User: The target is an FPG-type domain-containing protein from unclassified Propioniciclava.

Target sequence: MVGRASPWSRGIAPRRTPPTGSVVSGIGNVYRAELLWRAGIDPHTPGSSIDAETLAALWDDAGDLLAVGLGAGWIVAHPDQVAEAKRLLARGEDVPRWAKRYAVYRRRGLPCPRCGTPVASERLGLQTMYWCPGWQEYP

Starting minibinder: QLKRYYKGVLIRVDSGDLRVEAVPIKKEGDIIFGKILSAYDKSDEEITDLRLVIDLLDPDEPDVNVVFDDGEAATLDEEDYEVIPQ

Expert: All structures and outcomes here are computed, so “better” and “worse” reflect predicted interface scores rather than measured affinities.

User: What does V64I do to the binder?

Expert: It is predicted to be beneficial, and this variant becomes the parent for the next mutation. Neither Val64 nor Ile64, in binder strand 5, keeps a lasting contact with the target, so the contacts don't explain the gain.

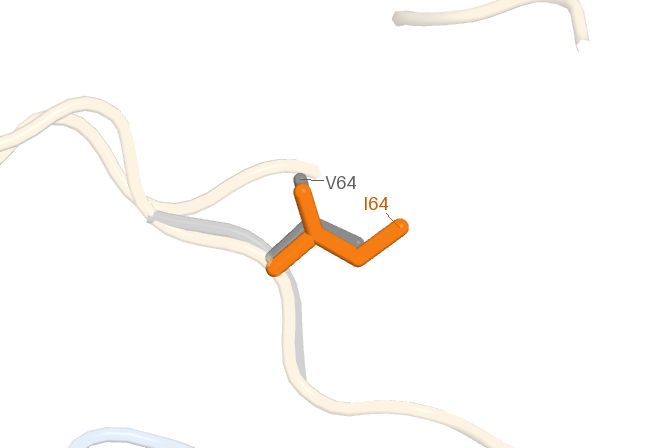
V64I, with no target residue near enough to draw; close-ups show the old side chain in gray, the new in orange and target residues in blue. In every panel, a dashed line is a polar contact in that particular model; the text follows the consensus of the predictions, so the two can differ.

User: And L57Q?

Expert: It comes out ahead in the prediction and is kept. The binder's loop residue Leu57 rests against target Arg108. Gln57 preserves that contact and adds hydrogen bonds to target Arg108 and Ser121. An amide probably suits these polar neighbors better than a hydrocarbon does.

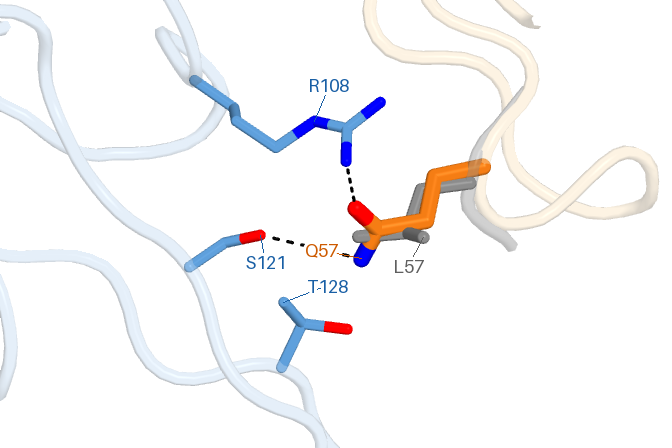
L57Q with target Arg108, Ser121 and Thr128.

User: What about S15A, E72D, A74V and T75V together?

Expert: This variant is predicted to bind more tightly, and all four mutations carry forward. In binder strand 6, Val74 sits against target Ala99, which Ala74 only grazed. Val75 keeps threonine's backbone hydrogen bond to target Lys100 and its packing against Tyr102 and Arg106, and also reaches Arg107. Binder Asp72 retains the salt bridge to target Arg101 but loses glutamate's packing there, while Ala15 eases away from target Ala99. The added nonpolar contact may help, but no mutation can be credited individually.

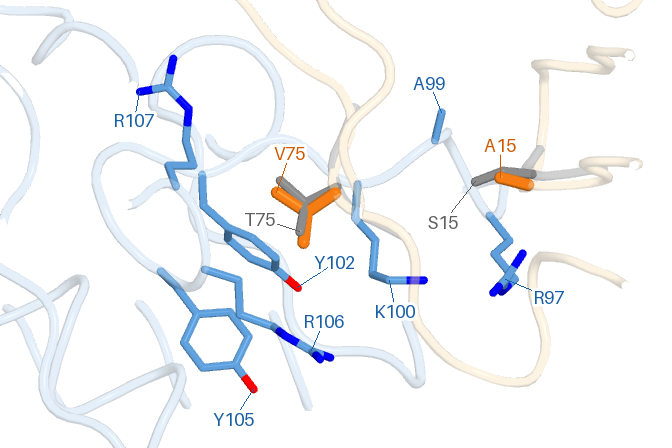
T75V and S15A with target residues including Ala99, Lys100, Tyr102, Arg106 and Arg107.

User: How does A73S fare?

Expert: It is predicted to be strongly deleterious, so the parent stays. Binder Ala73, in strand 6, lies at the edge of contact with target Lys100, Arg101, Arg107 and Leu110. With serine, the binder can't be placed reliably, which leaves no new contacts to explain the loss.

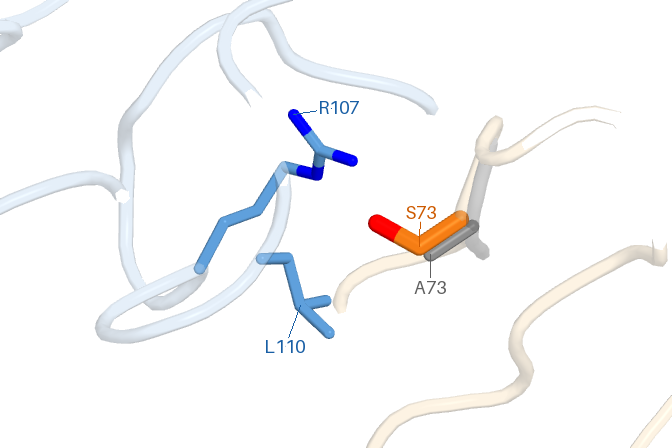
A73S overlaid on the parent's pose, with target Arg107 and Leu110.

User: What happens with D14N?

Expert: It is superior by the score and joins the parent. Binder position 14, in strand 1, has no persistent target contact as either residue, and binder Asp17 actually loses a hydrogen bond to the backbone of target Ala99. The contacts don't account for the improvement.

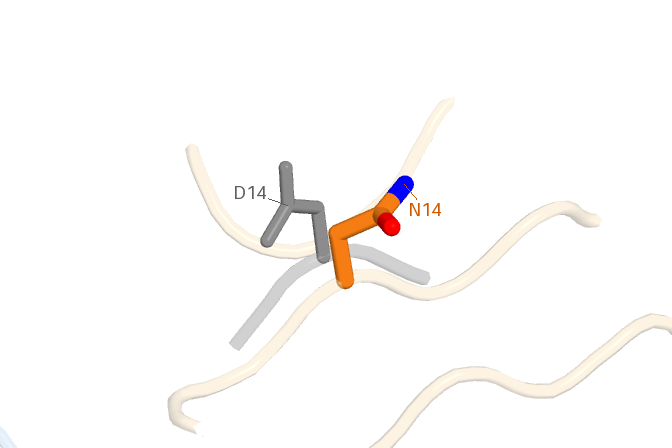
D14N, with no target residue close enough to show.

User: And D80E?

Expert: The variant is predicted to bind more weakly and is set aside. In this parent, binder loop residue Asp80 doesn't engage the target, whereas the longer Glu80 forms a salt bridge with target Lys100. Binder Leu18 and Val75 also gain packing against target Ala99 and Arg107, respectively. However, binder Asp77 loses its salt bridge to target Arg106, which may outweigh those additions.

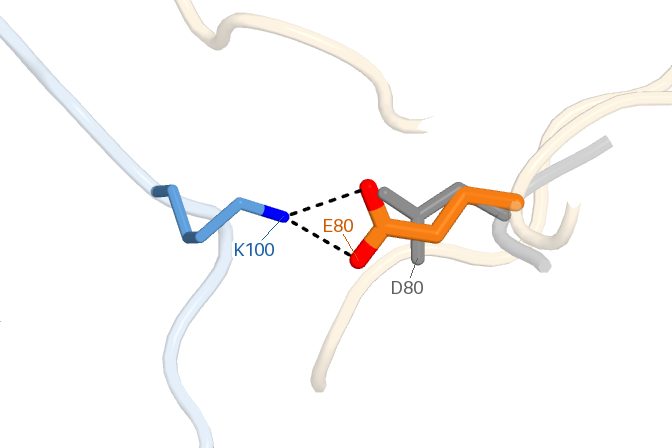
D80E with target Lys100.

User: What does D70A do?

Expert: It comes out far behind in the prediction and is dropped. Both Asp70 and Ala70 only skim target Pro111, yet the binder settles in a different position. A polar side chain may help shape this binder loop, though the contacts don't establish that.

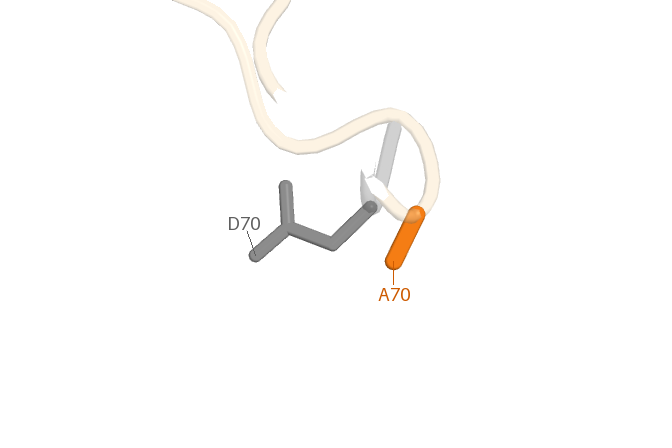
D70A, with no target residue within drawing range.

User: How about A15V?

Expert: It is inferior by the score, so Ala15 stays. In binder strand 1, valine turns a glancing contact with target Ala99 into real packing. That brings no predicted benefit, perhaps because a branched side chain fits this spot less comfortably.

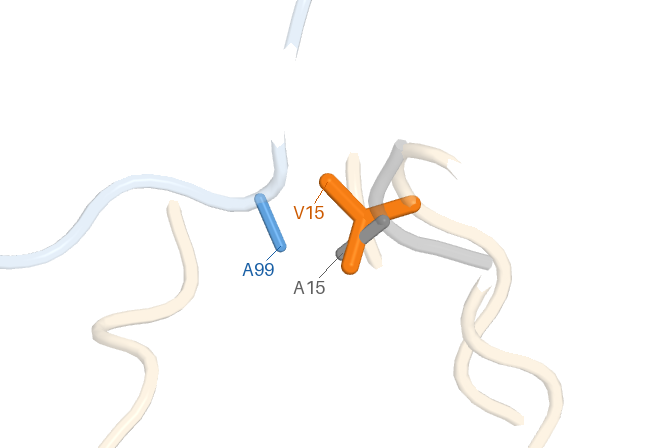
A15V with target Ala99.

User: What about G16H, V67L, A73L and V75W?

Expert: Together they are predicted to be strongly deleterious, and none is kept. In the parent, binder Gly16 lies near target residues 97–99, Val67 rests on target Leu110, and Ala73 and Val75 face the target's stretch around Arg107. Every replacement is larger, and no dependable binding arrangement emerges. Crowding is plausible, but can't be assigned to one position.

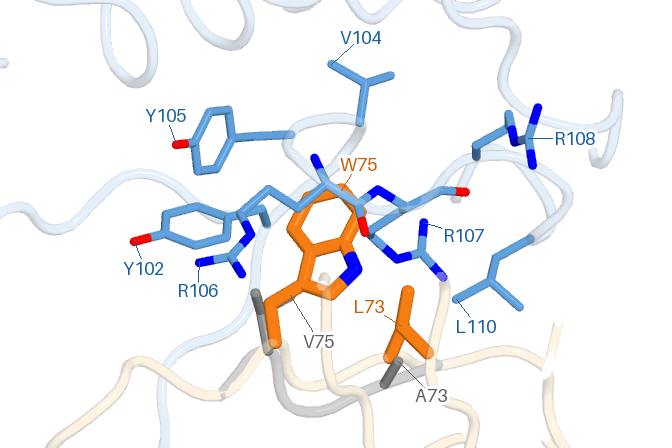
V75W and A73L overlaid on the parent's pose, with target residues including Tyr102, Arg106, Arg107 and Leu110.

User: And A15F, F68I and V75A?

Expert: This variant is far inferior by the score and is discarded. Binder Ala15 and Phe68 only brush target Ala99 and Arg101, respectively, while Val75 fits against target Tyr102 and Arg106. The variant's placement is too uncertain to read contacts from. Trimming Val75 could cost packing, but either other mutation could also be responsible.

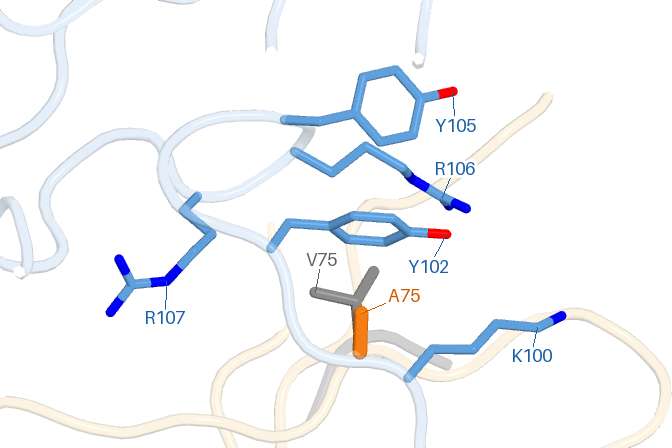
V75A with target Lys100, Tyr102, Tyr105, Arg106 and Arg107.

User: What do A15V, I64L and L76V do together?

Expert: They are predicted to make binding much weaker, leaving the parent unchanged. Binder Val15 again meets target Ala99, while strand residues 64 and 76 lose their faint contact with target Arg106. A15V alone cost less, which suggests that one or both of the other mutations add to the penalty.

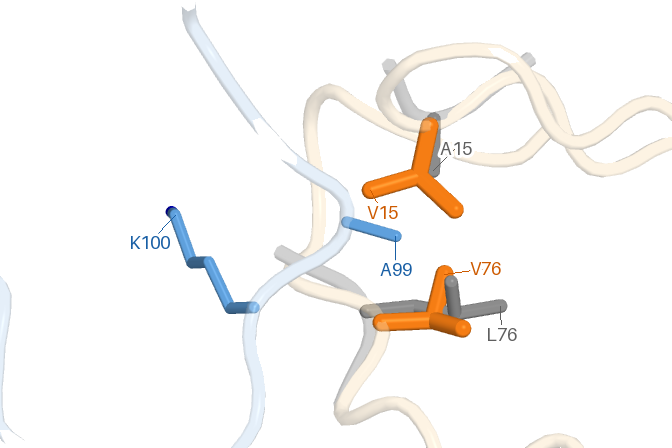
A15V and L76V with target Ala99 and Lys100.

User: What about L76I?

Expert: It comes out behind in the prediction, so Leu76 remains in binder strand 6. Isoleucine gives up leucine's marginal contact with target Arg106, although binder Asp55 gains packing against target Arg108. These small changes explain little; leucine's shape may simply fit the binder better.

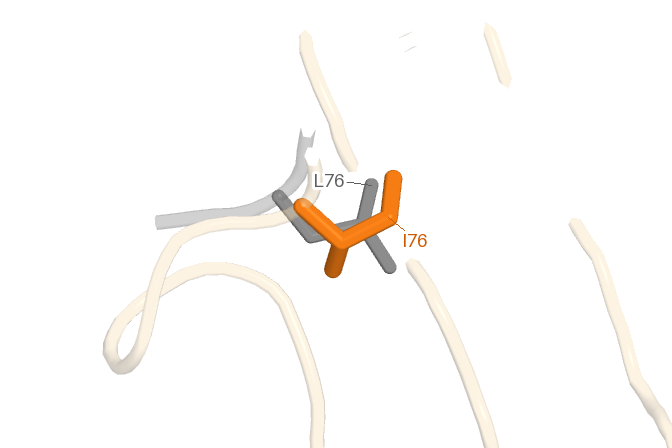
L76I, with no target residue nearby to draw.

User: How do E61I, V74I and D77G fare?

Expert: The combination is predicted to bind much more weakly and is not adopted. Binder position 61 still only grazes target Arg106, and Ile74 meets target Ala99 as valine did. Gly77, however, loses the salt bridges that binder Asp77 made with target Lys100 and Arg106, and the binder moves. Losing that loop carboxylate is a likely cause, though it isn't isolated here.

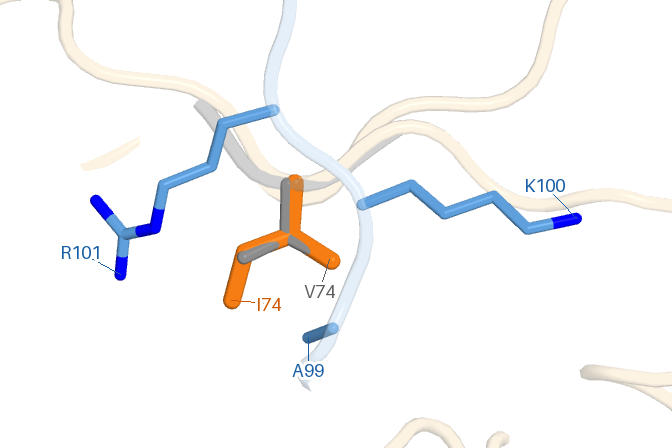
V74I with target Ala99, Lys100 and Arg101.

User: And D63W?

Expert: It is predicted to be deleterious, so Asp63 is retained. This residue in binder strand 5 lies against target Arg106 and Tyr130, forming a salt bridge to the first and a hydrogen bond to the second. Tryptophan keeps the Arg106 packing and a hydrogen bond to Tyr130, but can't pair charges. Binder Pro62 and Asp77 also lose their bonds to target Arg106, and binder Asn65 its packing against target Leu110. A small acid seems better suited here.

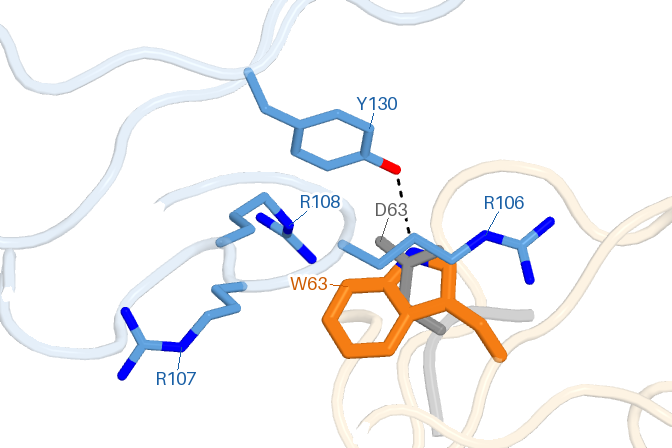
D63W with target Arg106, Arg107, Arg108 and Tyr130.

User: What about A15G, I31T and D63K?

Expert: They fall far behind in the prediction and are rejected, with no trustworthy model of the complex. Binder Ala15 and Ile31 had only fringe contacts, with target Ala99 and Arg108 respectively. Lys63 reverses the binder's charge beside target Arg106, so repulsion is a reasonable guess, although the other mutations may contribute.

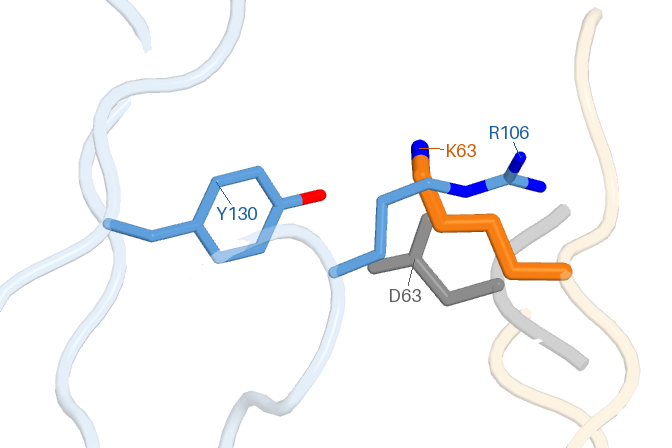
D63K overlaid on the parent's pose, with target Arg106 and Tyr130.

User: What happens with V20A, D70N and A73S?

Expert: This variant is predicted to bind more tightly and becomes the parent. Binder Ser73 hydrogen-bonds to target Arg107, which alanine's side chain cannot do. Position 20 stays out of contact, and Asn70 loses aspartate's light touch on target Pro111. Elsewhere, binder Asp17 gains packing against target Trp98 and a hydrogen bond to the Ala99 backbone, and binder Val75 regains target Arg107, while binder Gln57 loses its bond to target Ser121.

A73S alone fared very poorly in an earlier parent, so its effect apparently depends on context. That could involve V20A, D70N or the intervening D14N.

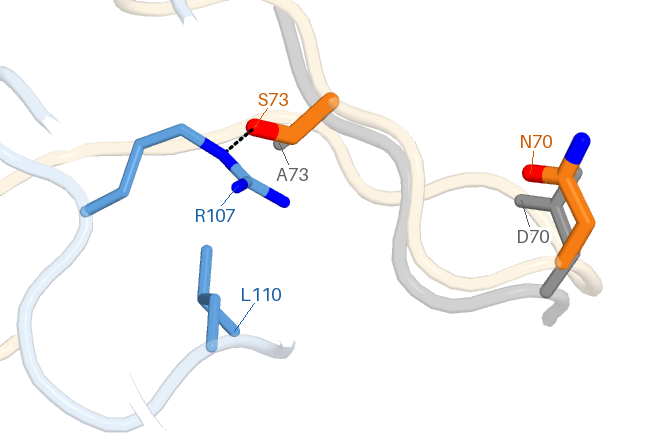
A73S and D70N with target Arg107 and Leu110.

User: What does D63W do in this parent?

Expert: Here it is predicted to be strongly deleterious, and it is dropped. Binder Asp63 now forms salt bridges with both target Arg106 and Arg108, besides its hydrogen bond to Tyr130. With tryptophan the binder relocates, putting Trp63 against target Gly26, Val30 and Ile75. Binder Pro62 and Val75 lose their contacts with target Arg106, and binder Asp80 loses a salt bridge to target Lys100. This suggests that Asp63 helps anchor the whole arrangement.

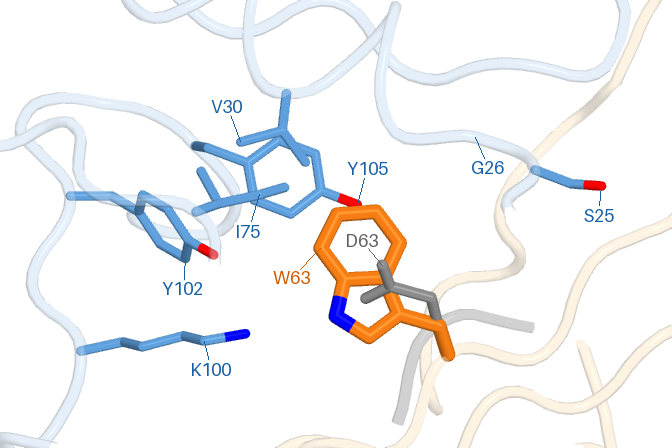
D63W with the old binder laid onto the new pose, near target residues including Gly26, Val30 and Ile75.

User: And D63W combined with A15L and D58E?

Expert: That is far inferior by the score, so the parent stands. Binder Leu15 presses against target Ala99, and Glu58 keeps aspartate's salt bridge to target Arg123 while adding a hydrogen bond to Thr128. Binder Glu61 also pairs with target Arg106. But Trp63 retains only packing against that arginine, the binder is displaced, and its Asp17 and Pro62 lose contacts. The additions apparently can't make up for losing Asp63.

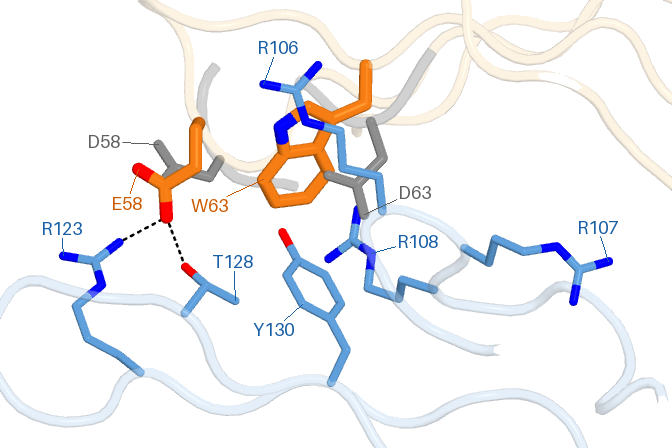
D63W and D58E with target residues including Arg106, Arg108, Arg123, Thr128 and Tyr130.

User: How does L76Q fare?

Expert: It is predicted to bind much more weakly and is not kept. Binder Leu76 only skims target Arg106, whereas Gln76 ends up faintly touching target Arg123 as the binder repositions. Binder Asp63 loses packing against target Tyr130, and binder Val75 against target Arg107. Alongside L76I, this suggests that leucine supports the binder's own structure.

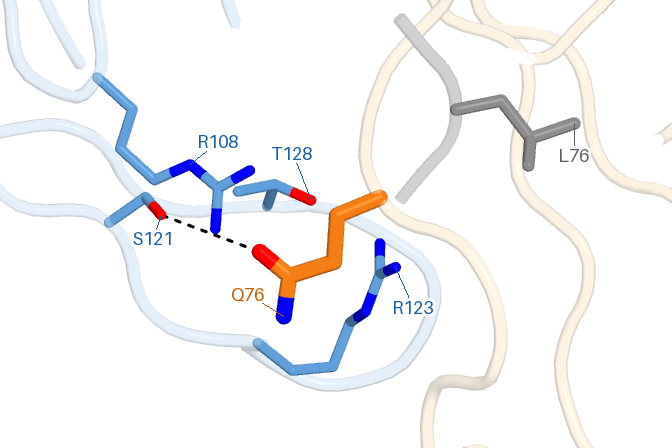
L76Q with the old binder laid onto the new pose, near target Arg108, Ser121, Arg123 and Thr128.

User: Which design is best overall?

Expert: The parent formed by adding V20A, D70N and A73S. It also carries D14N, S15A, L57Q, V64I, E72D, A74V and T75V. It comes out far ahead of the start in the prediction, and its interface is modelled with confidence.

Final sequence: QLKRYYKGVLIRVNAGDLRAEAVPIKKEGDIIFGKILSAYDKSDEEITDLRLVIDLQDPDEPDINVVFDNGDSVVLDEEDYEVIPQ

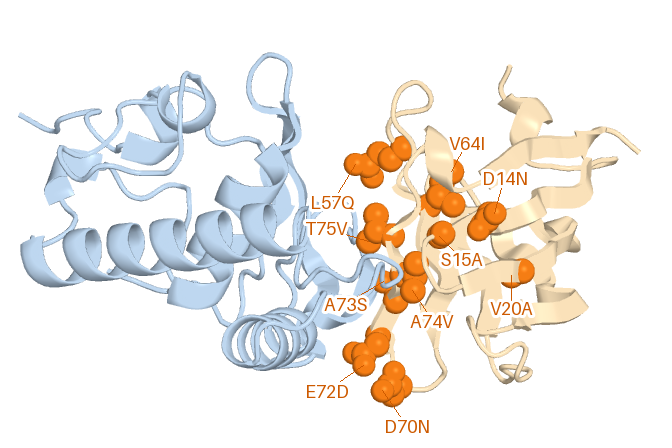
The final complex, with the target pale blue, the binder pale orange and side chains that differ from the start as orange spheres.

User: What does this target want from a binder?

Expert: The predictions favor acidic side chains facing its arginine-rich surface. Binder Asp63 has the strongest support, pairing with target Arg106 and Arg108 and hydrogen-bonding to Tyr130. Binder Asp77 bridges target Lys100 and Arg106, while binder Asp55, Asp58 and Asp80 pair with target Arg108, Arg123 and Lys100, respectively.

They also favor compact nonpolar residues along the binder's strands: Val67 against target Leu110, Val74 against target Ala99, and Val75 against target Tyr102, Arg106 and Arg107. Backbone hydrogen bonds from binder Asp17, Pro62, Gly71 and Val75 reach target Arg97, Arg106, Arg107 and Lys100, respectively, and binder Asn65 bonds to the backbone of target Arg106. Glutamine is preferred to leucine at binder position 57, while serine at 73 is favored only in the right context.

On the binder, the predictions argue against tryptophan at 63, valine at 15, alanine at 70, glutamate at 80 and replacing Leu76. Combinations that remove the acid at 63 or 77, or enlarge several interface residues at once, also fare poorly. An added contact is not enough to make a variant better, especially when existing bonds to target Arg106 are lost.